Researcher: The target is an OB-fold nucleic acid binding domain-containing protein from a Dehalococcoidia bacterium.

Target sequence: MNSKLAQFFLVFFLGLSTGADAHHSFSANYQLDQLVEMEGRVSSFVWRNPHCFLYMEVMTDDGEQVTWMLELLNTILATNVGWTANTFSVGDVLEFSGNPARTGAKRLRTTRIYRLADGFSYDITNRGLGGPNQTIGTQGL

Starting minibinder sequence: MPSNKELLLAMADLADYLYFEVESEEEFEEELEEFLEENGLSPDSPIGKAASTFVRTMAKAYLDDEEIDVDELYEAFERVASQ

Co-folded model of the target and the binder:
């Protein structure tokens, strides 16, 4: 507990860093005991290491669009489950869930994705599951 | 003894876990030590050192928000692991 408090304090004091690169710390982790579920449209899919990201446009009750950033797998794990840079396209409608950021930022540690249009599915607890053809591969052996 | 491919996936999975779920350097070191032990890797062996370097390099990239070339990282690991 004490090292976490020291890191929170240190990160806060380093807010003068020269870019976004200094914002990642243990204190930016997610509320792993909380789960949110949403639906939205893909505005961007970033195929990059150390993590892939999805940017999702979600409509609020007031009719405003809000962008959520979904942290996904690294490309090693993503490739293993059959993903490519083209797995998600701009305009795709996805149902998704994840653990929200501790800070209240609109970020998720993504736990599930479902695309009704083609039956694509992903679940973080089974890193071998993706679209409709994946369930057969995970049972074989 | 896991295959090089199995170990690559396990190392990538550990790096992901360390980023999302670990809250201190002490926990990080404990998880890495346990990972090596569970996979039969001595921390002093060439392959144990290579696995540690892989995991630490990926986790540091997460923390520093730096893009990395994972193909180069894996090739460095595999060069040692294929001895």
């Amino acid at each position: 507990m004490n090292s976490k408090l020291a890191q929170f304090f240190l990160v806060f004091f380093l807010g003068l860093s020269t870019g976004a690169d200094a914002h990642h710390s243990f204190s930016a982790n997610y509320q792993l005991d909380q789960l949110v579920e949403m639906e939205g449209r893909v505005s961007s899919f970033v195929w990059r290491n150390p993590h892939c990201f999805l940017y999702m446009e979600v409509m609020t009750d007031d009719g405003e669009q809000v962008t959520w950033m979904l942290e996904l797998l690294n490309t090693i794990l993503a490739t293993n489950v059959g993903w490519t840079a083209n797995t998600f396209s701009v305009g795709d409608v996805l149902e998704f869930s994840g653990n929200p950021a501790r800070t209240g930022a609109k970020r998720l540690r993504t736990t599930r994705i479902y695309r009704l249009a083609d039956g694509f599915s992903y679940d973080i607890t089974n890193r071998g599951l993706g679209g409709p053809n994946q369930t057969i591969g995970t049972q074989g052996l | 003894m896991p295959s090089n491919k199995e170990l690559l996936l396990a190392m990538a999975d550990l790096a992901d876990y360390l980023y999302f779920e670990v809250e201190s350097e002490e926990e990080f070191e404990e998880e890495l030590e346990e990972f090596l032990e569970e996979n039969g890797l001595s921390p002093d062996s060439p392959i144990g050192k290579a696995a540690s370097t892989f995991v630490r390099t990926m986790a540091k990239a997460y923390l520093d928000d730096e893009e990395i070339d994972v193909d180069e990282l894996y090739e460095a690991f595999e060069r040692v692991a294929s001895q």

Modeller: None of these binders has been made or tested, so every structure and outcome here is computed.

Researcher: Does S24D impair binding to the target?

Modeller: No, predicted binding is left about the same. The binder's S24 sits in a loop and only grazes the target's F26, as does the aspartate. The added charge finds no partner, and the starting design remains the running best.

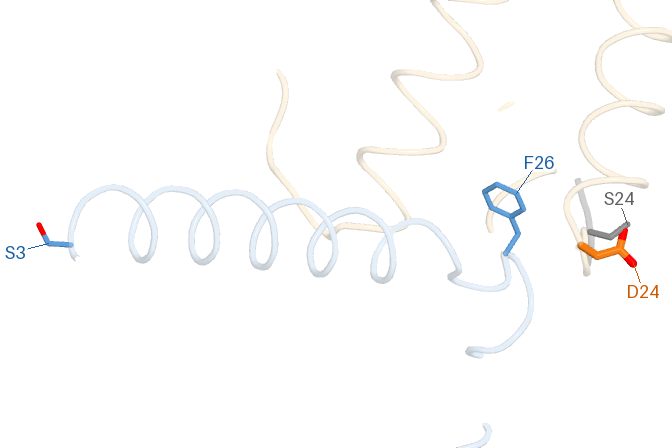
S24D near the target's S3 and F26, with the old side chain gray, the new one orange and target residues blue. In every panel, a dashed line is a polar contact in that particular model; some don't hold up in repeat predictions, and the text doesn't count them.

Researcher: Would the L63F variant be a stronger or a weaker candidate?

Modeller: Much stronger, the predictions suggest. Position 63, in the binder's third helix, rests against the target's F26 with either side chain. Phenylalanine offers a broader, flatter surface, which probably suits that aromatic ring better than leucine does. The binder's E25 also comes to lie against F26, and its M58 gains contact with the target's I76. L63F is carried forward.

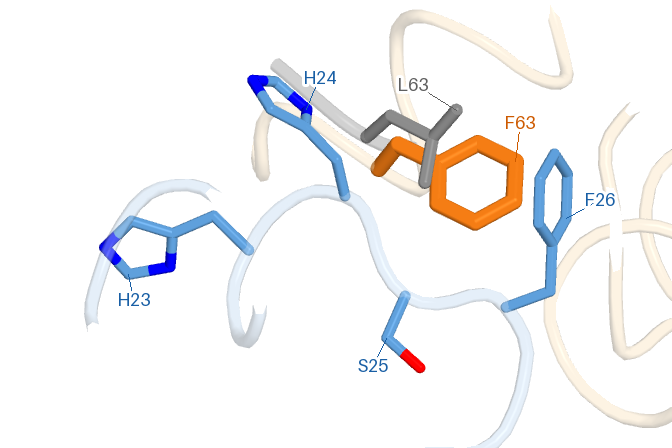
L63F beside the target's H23, H24, S25 and F26.

Researcher: Would a variant with F28Y and F35L bind better or worse than the running best?

Modeller: Better, as modelled. Both edits are in the binder's second helix. Tyrosine at 28 keeps the ring contact that phenylalanine made with the target's F26, while position 35 stays clear of the target before and after. The binder's Y19 loses its close fit against the target's E71. These contacts don't explain the gain, and neither edit can be credited alone. Both join the running best.

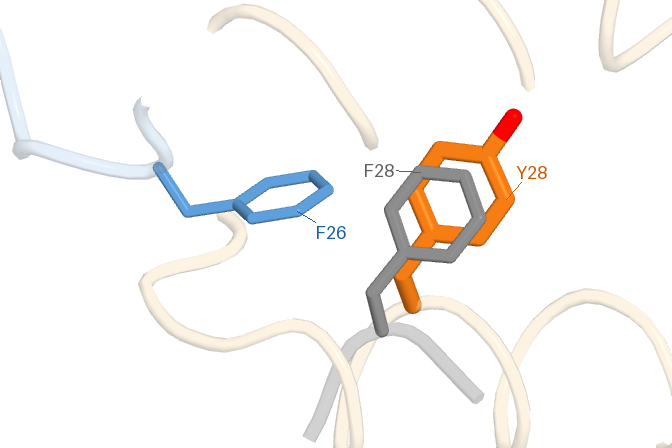
F28Y beside the target's F26.

Researcher: Does F20L weaken or strengthen the binder's grip?

Modeller: It weakens the predicted grip. From the binder's first helix, F20 lies across the target's Y30, E71 and R109. Leucine still reaches Y30 and R109 but loses E71, and the binder's Y19 settling against E71 apparently doesn't compensate. A flat ring probably spans these side chains better than a smaller, branched group. F20 stays.

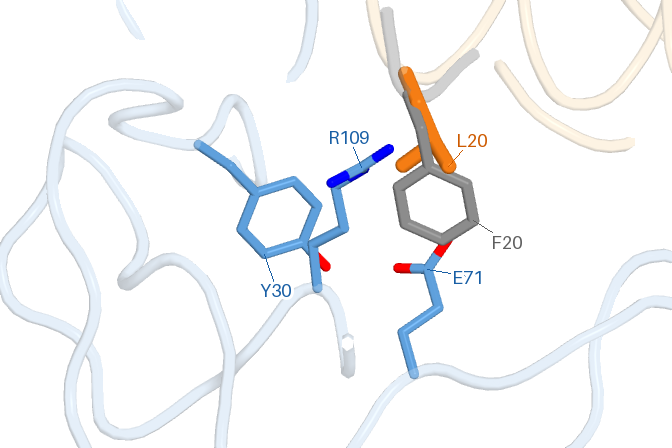
F20L among the target's Y30, E71 and R109.

Researcher: Are Y28D and A61V together likely to strengthen binding?

Modeller: No, they are predicted to weaken it greatly. The binder's Y28 touched the target's F26, and its A61, in the third helix, touched the target's P50. Both contacts vanish, and the binder docks differently. Aspartate is a poor substitute for a ring against phenylalanine, and valine may be too bulky beside the proline, but either edit could be responsible. Neither is kept.

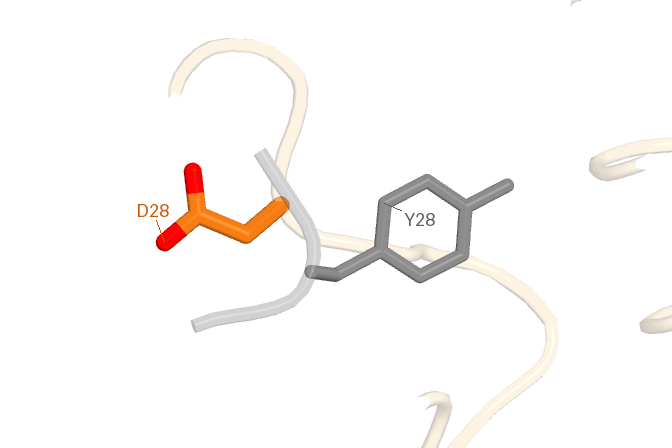
Y28D, with the earlier binder superimposed on the variant and no target residue near enough to draw.

Researcher: Is A12V a favourable change?

Modeller: No, it is computed to be strongly unfavourable. The binder's A12, in the first helix, nestles against the target's I76 and L77 and makes a backbone hydrogen bond to the target's N74. Valine keeps all of that and adds contact with N74, so no lost interaction accounts for the result. My inference is that the space fits a methyl group and a branched side chain crowds it. Valine is also less suited to a helix. A12 stays.

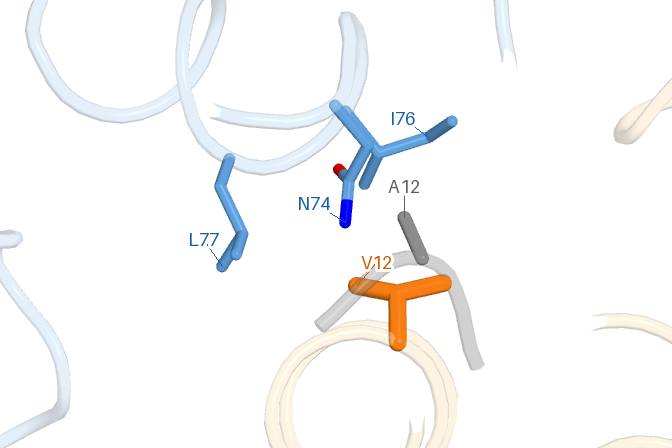
A12V against the target's N74, I76 and L77.

Researcher: Does L9I impair binding?

Modeller: No, binding is expected to be about the same. The binder's L9, in the first helix, leans on the target's N80. Isoleucine does too and also reaches the target's L129, while the binder's Y19 loses its hydrogen bond to the target's E71. The site seems to accept either of these similarly sized side chains. With no clear gain, the running best keeps L9.

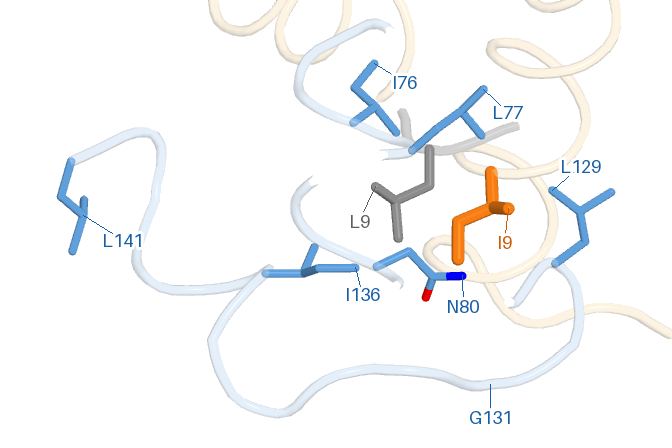
L9I with the target's I76, L77, N80 and L129 among the surrounding residues.

Researcher: Would the Y17D variant be a stronger or a weaker candidate?

Modeller: Much weaker, by prediction, although neither side chain at this first-helix position makes lasting contact with the target. Elsewhere, the binder's D13 leaves the target's L129, and the backbone hydrogen bond between the binder's I68 and the target's N49 breaks. The binder's D16 and Y19 gain contacts with the target's H51. The cause may be indirect: tyrosine could support the binder's fold, or another negative charge near its D13, D16 and E21 could strain the helix. The edit is dropped.

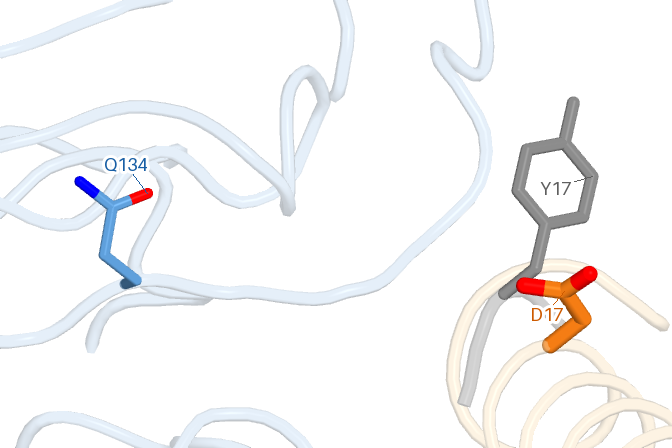
Y17D near the target's Q134.

Researcher: Would the E23F variant bind better or worse than the running best?

Modeller: Neither; it is modelled as about the same. The binder's E23, in the loop after the first helix, only brushes the target's F26, A28 and R102. Phenylalanine makes firmer contact with the target's A28 and L32, while the binder's D13 loses touch with the target's L129. The extra hydrophobic contact brings no net benefit, so E23 stays.

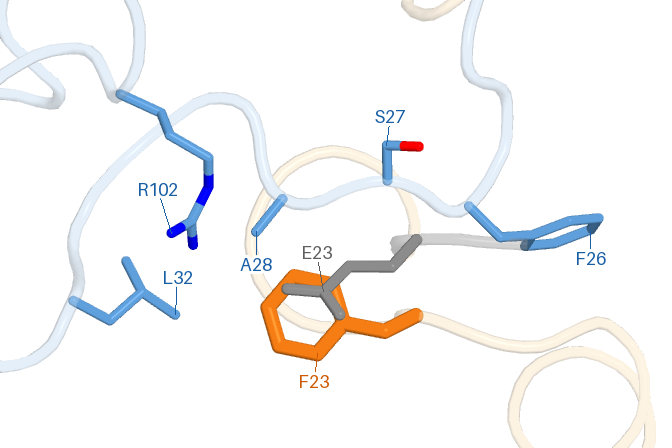
E23F near the target's F26, S27, A28, L32 and R102.

Researcher: Does E23L weaken or strengthen the grip?

Modeller: It weakens the computed grip considerably. Leucine loses even the glancing contacts of glutamate, and the binder moves on the target. The binder's Y28 leaves the target's F26, and its Y62 loses hydrogen bonds to the target's N74 and P50 backbone, though its Y19 picks up contacts. Phenylalanine was tolerated here, so neither lost charge nor added hydrophobicity is a sufficient explanation. Why leucine differs is unclear, and it is not kept.

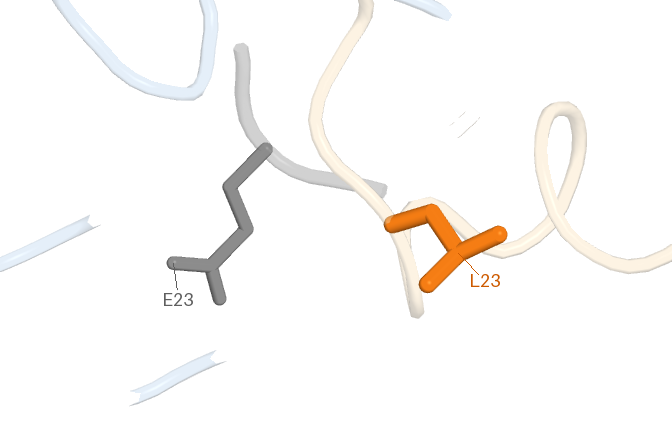
E23L, with the earlier binder superimposed on the variant and no target residue near enough to draw.

Researcher: Are A12L and E67V together likely to strengthen binding?

Modeller: No, the prediction is a large loss. Leucine at binder position 12 still touches the target's I76 and L77, but the backbone hydrogen bond to its N74 is gone. The binder's E67, in a loop, skimmed the target's R48, N49 and P50, and valine skims only N49 and P50. The binder is displaced, pulling its L8 off I76, its M58 off N74 and its A61 off P50. Crowding at 12 would agree with the A12V result, but E67V may contribute. Both are discarded.

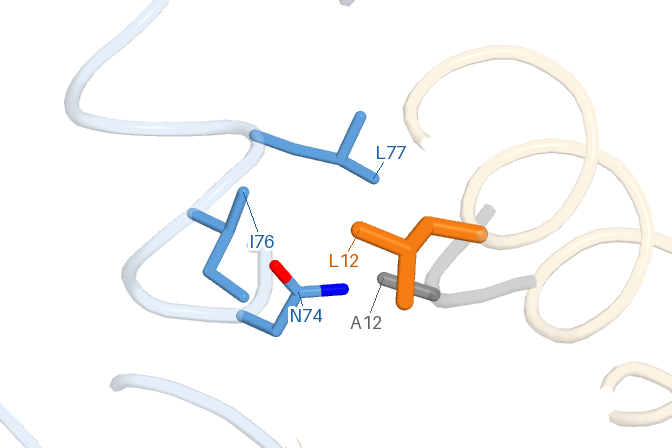
A12L against the target's N74, I76 and L77.

Researcher: Is A12V combined with E25A a favourable change?

Modeller: No, it is expected to be very unfavourable. The binder's V12 touches the target's I76 and L77, this time without the hydrogen bond to its N74. In the binder's second helix, alanine at 25 gives up glutamate's contact with the target's F26. The binder sits differently, and its M58 and I68 lose the target's N74 and N49, respectively. A12V alone already caused a large predicted loss, so this says little about E25A. The running best is unchanged.

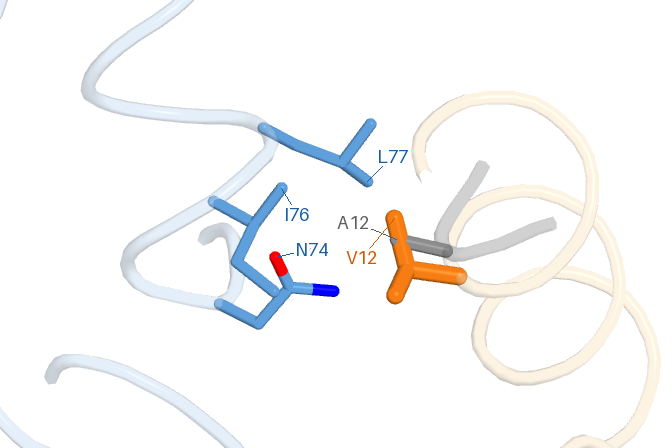
A12V, in the variant with E25A, against the target's N74, I76 and L77.

Researcher: Does E66I impair binding?

Modeller: Yes, predicted binding is impaired. The binder's E66, in the loop after the third helix, lightly touches the target's N49 and P50, and isoleucine grazes only P50. So small a change in contacts hardly explains the loss. A charged side chain may simply suit this loop better than a branched, hydrophobic one. E66 stays.

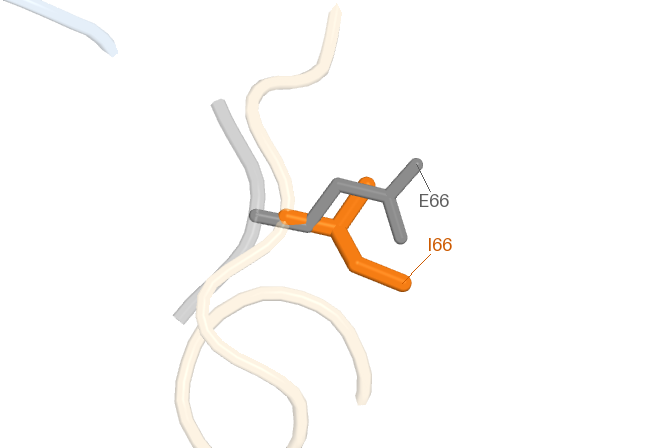
E66I, with the earlier binder superimposed on the variant and no target residue near enough to draw.

Researcher: Would the M58A variant be a stronger or a weaker candidate?

Modeller: Far weaker, as modelled. The binder's M58 extends from the third helix to the target's N74 and I76, and alanine reaches neither. The binder slides, its A61 leaves the target's P50, and its I68 loses the target's N49, backbone hydrogen bond included. New contacts from the binder's D16 and Y19 to the target's H51 don't make up for this. Methionine probably fills a space that helps seat the binder, and it stays.

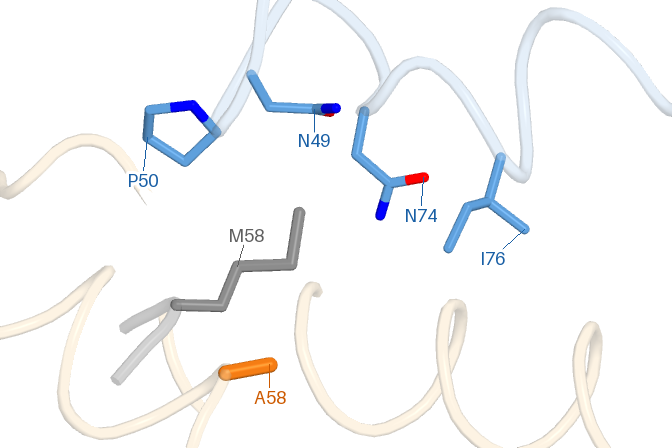
M58A near the target's N49, P50, N74 and I76.

Researcher: Would the M58R variant bind better or worse than the running best?

Modeller: Much worse, by prediction. No reliable binding arrangement emerges, so I can't say what the arginine touches. It has the length that alanine lacked, but would bring a charge to where methionine meets the target's N74 and hydrophobic I76. Together, the two variants suggest that this position needs both reach and nonpolar character. M58 is retained.

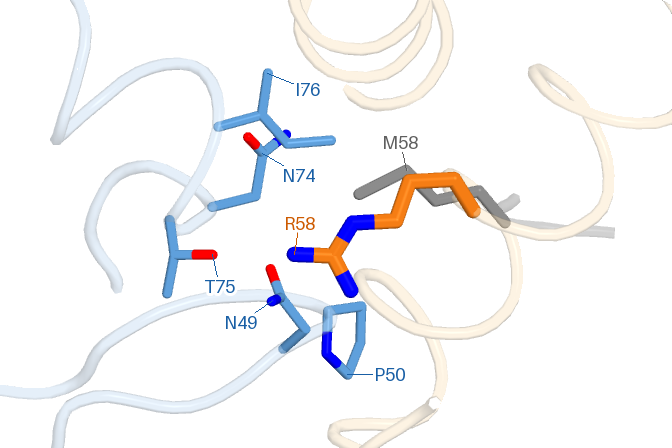
M58R, with the variant superimposed on the earlier complex, near the target's N49, P50, N74, T75 and I76.

Researcher: Do E23N and I68M together weaken or strengthen the grip?

Modeller: Neither; the predicted grip is essentially unchanged. Asparagine at binder position 23 makes only faint contacts, as glutamate did, now with the target's F26, S27 and A28. In the binder's loop before the fourth helix, methionine at 68 preserves isoleucine's contacts with the target's N49 and P50. It also keeps the hydrogen bond to N49, which runs between backbones and so needs no particular side chain. Neither edit is carried forward.

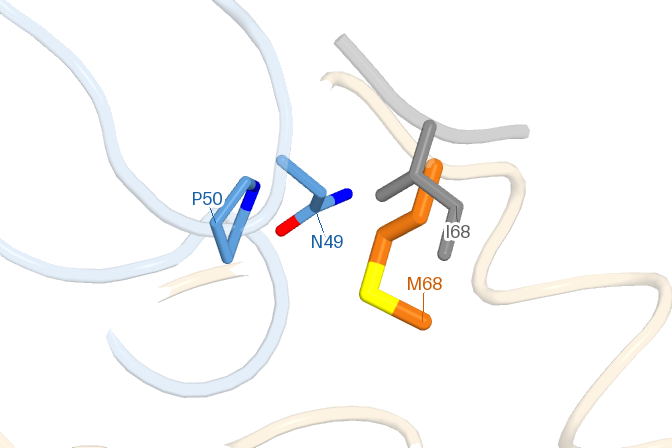
I68M beside the target's N49 and P50.

Researcher: Which design is best overall?

Modeller: The one carrying L63F, F28Y and F35L. It is predicted to bind far better than the starting design, and its interface is modelled with confidence.

Final sequence: MPSNKELLLAMADLADYLYFEVESEEEYEEELEELLEENGLSPDSPIGKAASTFVRTMAKAYFDDEEIDVDELYEAFERVASQ

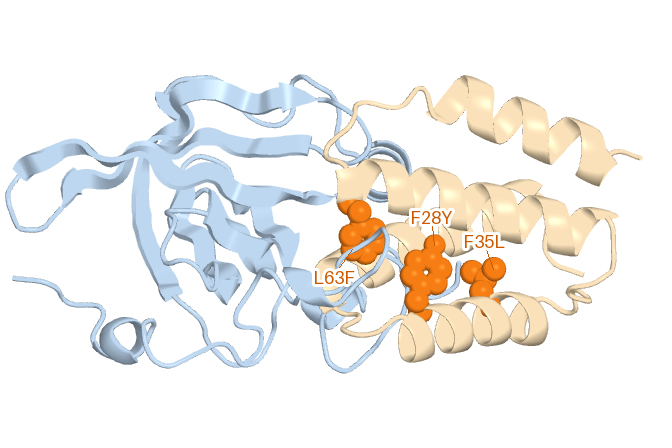
The final complex, with the target pale blue, the binder pale orange and side chains that differ from the start as orange spheres.

Researcher: What does this target want from a binder?

Modeller: The predictions favour aromatic rings around the target's F26, supplied by the binder's F63 and Y28, with the clearest evidence for F63. They also favour a ring at binder position 20, spanning the target's Y30, E71 and R109. Next to it, the binder's E21 forms a salt bridge with R109, and its Y19 hydrogen-bonds to E71.

Around the target's N74, I76 and L77, they favour a small residue at binder position 12 and a long, nonpolar one at 58, while leucine or isoleucine serves at 9. The target's N49 and P50 are held by the backbone and side chain of the binder's I68, along with its A61, V70 and Y62. That tyrosine also hydrogen-bonds to the target's N74 and P50 backbone.

In the binder, the predictions argue against enlarging A12, shortening or charging M58, and replacing F20 with leucine. They also disfavour Y17D, E23L and E66I, so a position with little target contact is not necessarily free to change.